# Fitting a minibinder to a CheX-like domain

This site on a chemotaxis phosphatase CheX-like domain-containing protein, from an unclassified Aquabacterium, places oily side chains beside acidic ones. A binder has to cover the nonpolar surface without cutting the charged groups off from water or hydrogen-bond partners.

Target sequence: MGASQPIKPMYLIPKDTMASKLAPAWAFLSGEDRLFEEGASQPTRPGEREHAVVLPVHLHDGLPRRLMAVGLLIDDREATDVACFMFGLPQSEISADDVRDACMEACNVLGGCLVKSNDEAHTVEIGLPQELPLERFAELHRHAHVSVTFSSESDAGRRIVITVFDAIDQRILES

Starting minibinder, 70 residues: SLREEFVRYLAEYGVPENKWEPMYLAMAFMSDDPEEVVRTVGEAKNLREAMKYLLKELPGFLAVAYEYSQ

All structures and effects on binding here are a model's computed judgments, not measurements. Each step changes the reference, the best design so far, and changes carry forward only where stated.

## Step 1

Binder Y9 hydrogen-bonds to the target's M86 backbone, while L62 touches target F28, M86 and E105. What does Y9K/L62K do?

Prediction: The pair is predicted to improve binding greatly and enters the reference. K9 has no steady contact, and K62 keeps M86 and E105. Binder K19 replaces Y13 against target F28 and F85, while P59 leaves target L128. This rearrangement may explain the gain, but neither change can be credited alone.

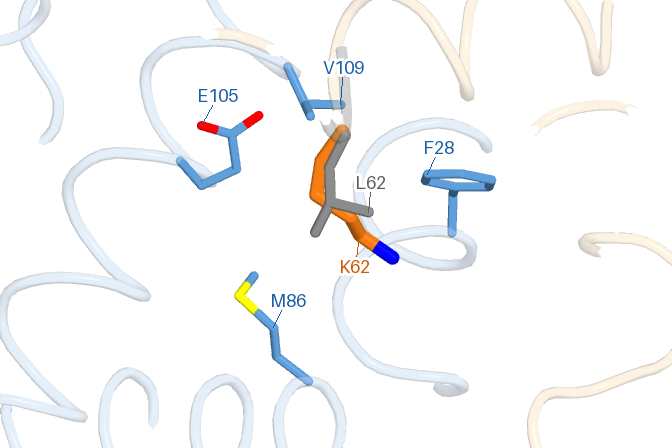
L62K with target F28, M86, E105 and V109; the old side chain is gray, the new one orange and the target's residues blue. The close-ups each come from a single predicted structure, whose polar contacts are dashed; the text goes by what most predictions agree on, which may be fewer bonds.

## Step 2

Binder Y66 rests against target P24, A25, F28 and V109 and hydrogen-bonds to the A25 backbone. How does Y66L fare?

Prediction: It is a far poorer predicted binder, with no reliable placement. Leucine probably cannot replace tyrosine's broad ring and hydroxyl.

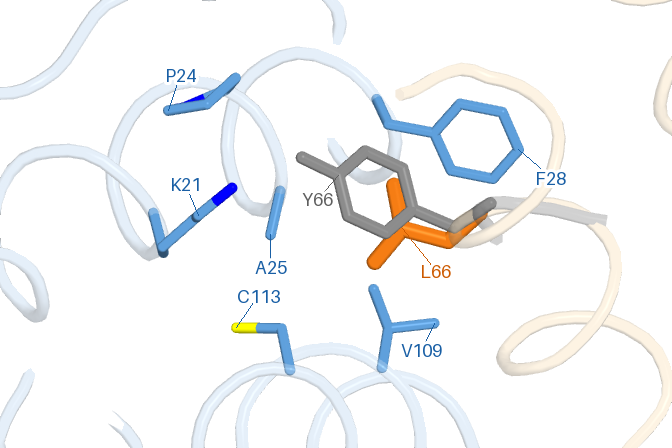
Y66L overlaid on the reference pose, with target K21, P24, A25, F28, V109 and C113.

## Step 3

Binder L55 lies against target F87 and E105. What follows from L55S?

Prediction: It is predicted to impair binding severely. The binder shifts, and S55 only grazes E105. Serine is likely too small and polar to cover F87.

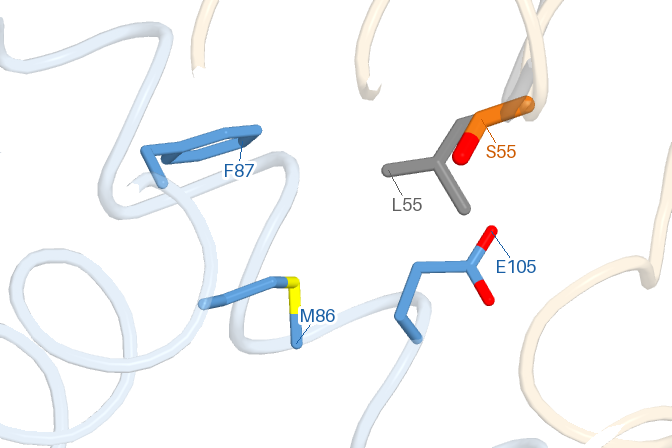
L55S with target M86, F87 and E105.

## Step 4

Binder K19 touches target F28 and F85 and hydrogen-bonds to the F28 backbone, while the backbone of F61 bonds to target E105. What about K19V/F61K?

Prediction: The pair is predicted to be very harmful, leaving the binding mode uncertain. Valine may lack reach, or lysine may unsettle the helix beginning at 61.

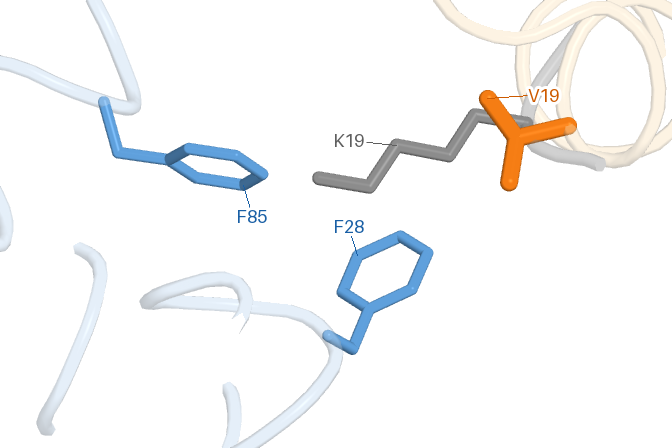
K19V overlaid on the reference pose, with target F28 and F85.

## Step 5

Binder L58 sits in a loop and makes no consistent target contact. Does L58F matter?

Prediction: It is predicted to be helpful and is kept. F58 also lacks steady contacts, but binder P59 regains target L128, and the G60 backbone bonds to target E105. The ring may act indirectly by settling the loop.

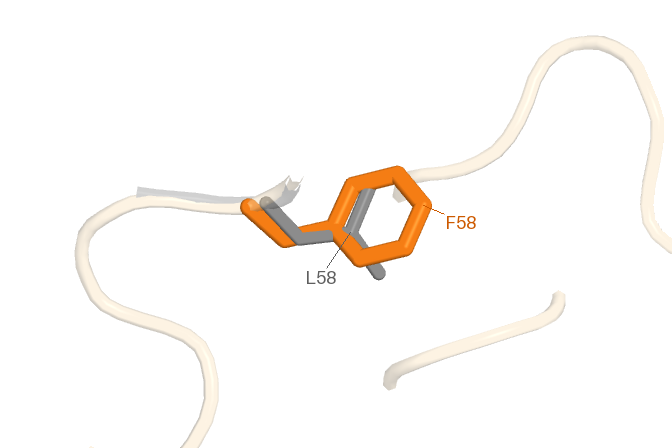
L58F, with no target residue close enough to draw.

## Step 6

Binder L47, in the fourth helix, leans on target F87. What is the effect of L47Q?

Prediction: It is predicted to impair binding. Q47 still touches F87, but a polar amide is probably a less suitable partner for that ring.

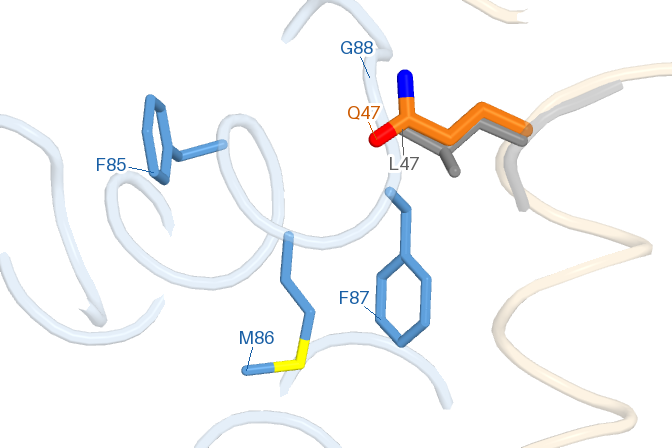
L47Q with target F85, M86, F87 and G88.

## Step 7

With binder K19 on target F28 and F85, and L47 on target F87, how does K19R/L47V compare?

Prediction: It is a much poorer predicted binder. R19 keeps lysine's contacts, and V47 touches target F87 and G88. However, binder R48 loses its backbone bond to F87 and its packing against target D98, and S69 leaves F28. These losses may matter, though either change could cause them.

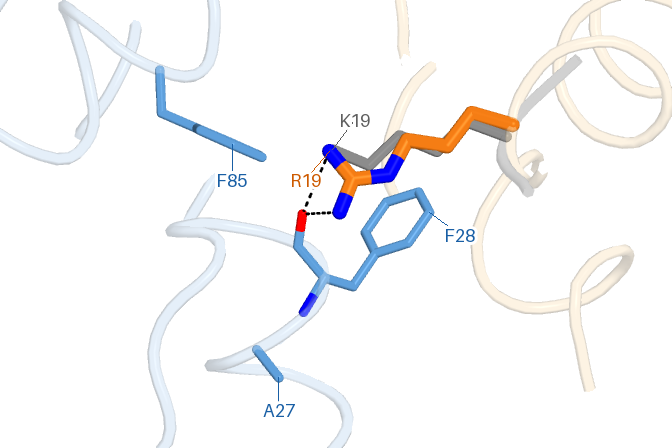
K19R with target A27, F28 and F85.

## Step 8

In the binder's loops, P16 brushes target F85 and the G60 backbone bonds to target E105. What does P16R/G60R do?

Prediction: It is predicted to impair binding greatly, and no dependable pose emerges. Proline and glycine both shape loops, so losing either may distort the backbone.

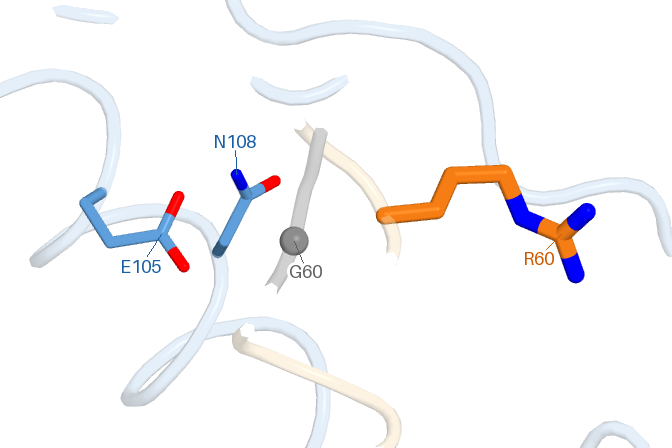
G60R overlaid on the reference pose, with target E105 and N108.

## Step 9

Binder L55 touches both aromatic F87 and acidic E105 on the target. How does L55R fare?

Prediction: It is predicted to be very harmful, with no convincing placement. Arginine could in principle pair with E105, but this result and L55S suggest that nonpolar cover for F87 matters more.

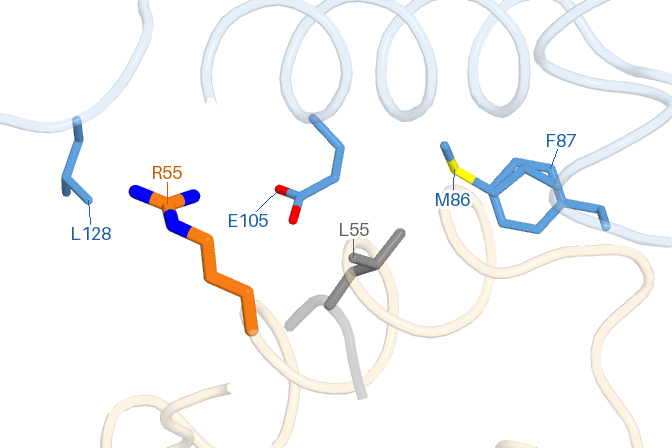
L55R overlaid on the reference pose, with target M86, F87, E105 and L128.

## Step 10

Binder K62 meets target M86 and E105, and Y66 covers the patch around target A25 and F28. What comes of K62R/Y66I?

Prediction: This is a far poorer predicted binder whose position is unresolved. Losing tyrosine is a plausible cause, given Y66L, although R62 may contribute.

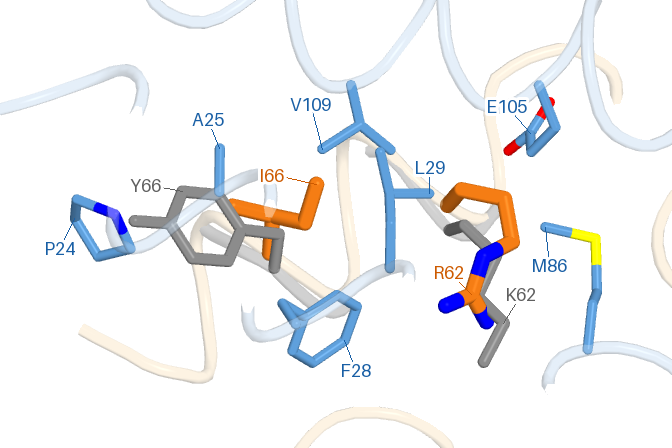
K62R/Y66I overlaid on the reference pose, with target P24, A25, F28, L29, M86, E105 and V109.

## Step 11

Binder R48 touches target F87 and L89, shares a backbone hydrogen bond with F87 and forms a salt bridge with target D98. What about R48W?

Prediction: It is predicted to impair binding sharply, and the complex cannot be modelled confidently. Tryptophan cannot form the salt bridge, and its rigid bulk may not fit.

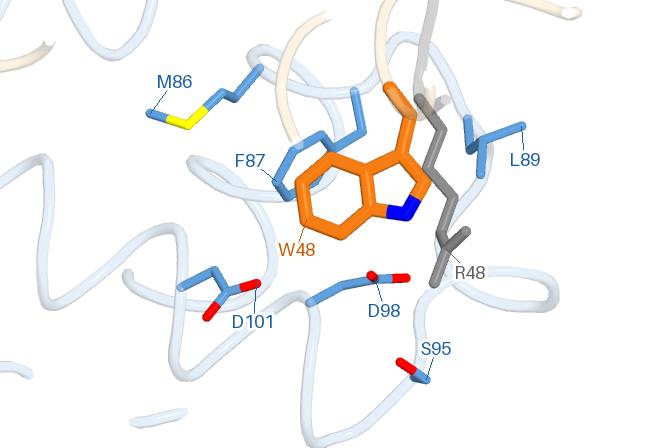
R48W overlaid on the reference pose, with target M86, F87, L89, S95, D98 and D101.

## Step 12

Binder K62 lies on target M86 and E105, while Y66 combines ring packing with a bond to target A25. How does K62R/Y66Q compare?

Prediction: The pair is predicted to be very harmful and yields no trustworthy pose. Glutamine can hydrogen-bond but has no ring, a likely shortcoming, though the effect of R62 is again not isolated.

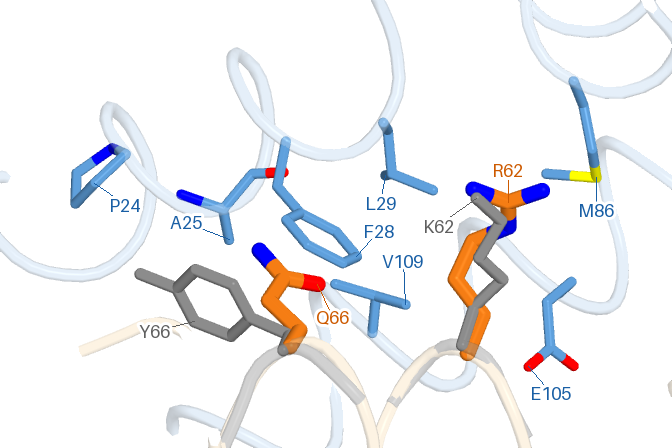
K62R/Y66Q overlaid on the reference pose, with target P24, A25, F28, L29, M86, E105 and V109.

## Step 13

Binder K19 contacts target F28 and F85, and K62 contacts target M86 and E105. What does K19N/K62F do?

Prediction: It is predicted to be harmless but no real gain, so the reference stands. N19 retains only packing against F28, while F62 adds F28 to lysine's contacts. Binder P16 settles against F85, but P59 and S69 lose their contacts. Gains and losses may cancel.

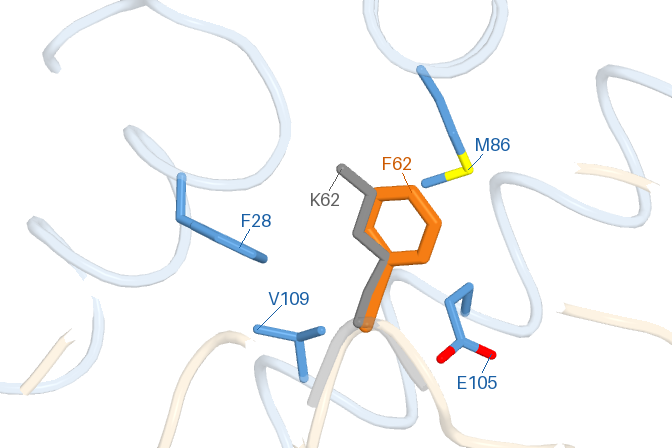
K62F with target F28, M86, E105 and V109.

## Step 14

Binder F61 bonds to target E105 through its backbone. What follows from F61R?

Prediction: It is a much poorer predicted binder, without a reliable pose. A backbone contact alone does not explain this; the ring may support the binder's own fold.

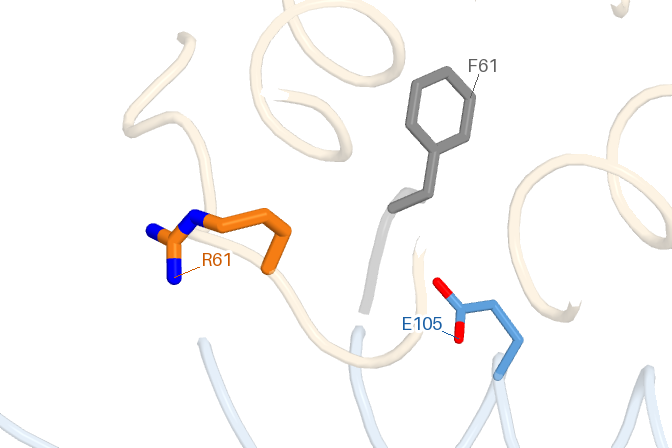
F61R overlaid on the reference pose, with target E105.

## Step 15

Binder A63 sits against target N108 and V109, its backbone bonded to target E105. How does A63T fare?

Prediction: It is predicted to be harmful. T63 touches V109 and hydrogen-bonds to the N108 and V109 backbones, but both it and binder G60 lose their bonds to E105. The branched side chain may crowd this spot.

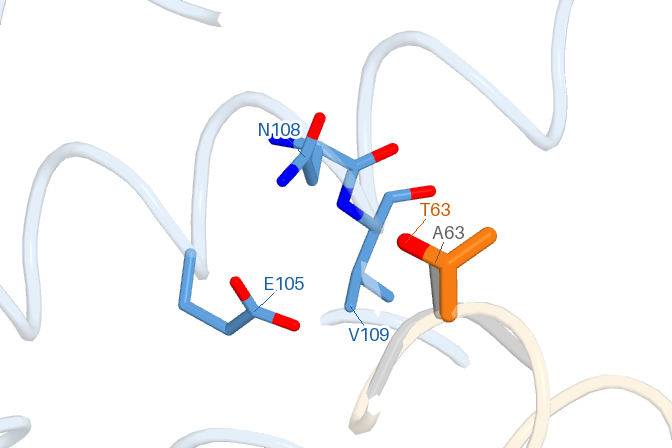
A63T with target E105, N108 and V109.

## Step 16

Binder K62 touches target M86 and E105 and makes a backbone bond to E105. What does K62L, a return to the starting residue, do?

Prediction: It is predicted to improve binding and is kept. L62 has the same partners, and binder A63 loses its E105 bond, so the contacts do not explain the gain. Leucine may simply be easier to bury beside M86. This suggests that step 1 owes its gain to Y9K, which is never tested alone.

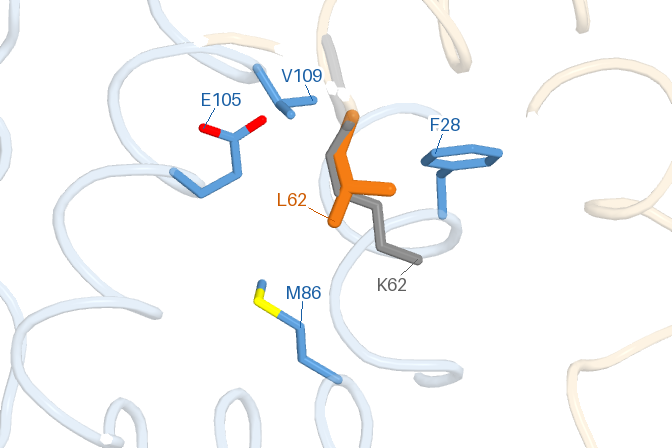
K62L with target F28, M86, E105 and V109.

## What this target wants

The best design carries Y9K/L58F and is a far better predicted binder than the start, with a confidently modelled interface.

Final sequence: SLREEFVRKLAEYGVPENKWEPMYLAMAFMSDDPEEVVRTVGEAKNLREAMKYLLKEFPGFLAVAYEYSQ

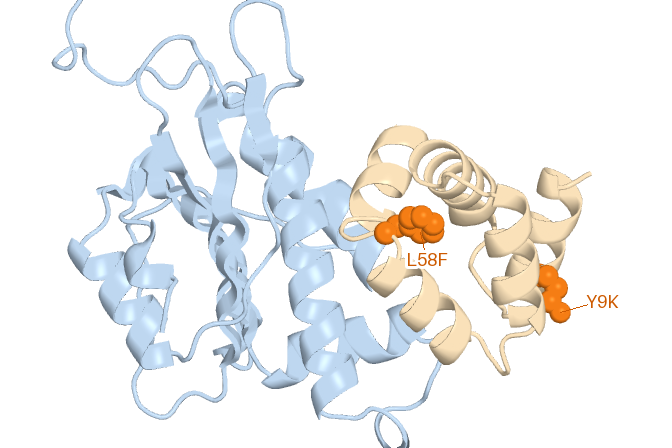
The final complex, with the target pale blue, the binder pale orange and side chains that differ from the start as orange spheres.

The predictions favor nonpolar binder residues L47, M51 and L55 around target F87, with positive R48 and K52 pairing with target D98, and K52 also with D101. They favor Y66 against target P24, A25, F28 and V109, and small A63 beside target N108 and V109. The binder's backbone at 60–62 bonds to target E105, with leucine preferred over lysine at 62 and phenylalanines at 58 and 61 possibly lending support. Binder K19 covers target F28 and F85, though asparagine is tolerated there alongside F62.

The predictions argue against polar residues at 47 or 55, positive charge at 61, tryptophan at 48, threonine at 63 and giving up the tyrosine at 66. A nearby acid on the target is not, by itself, a reason to add a positive charge.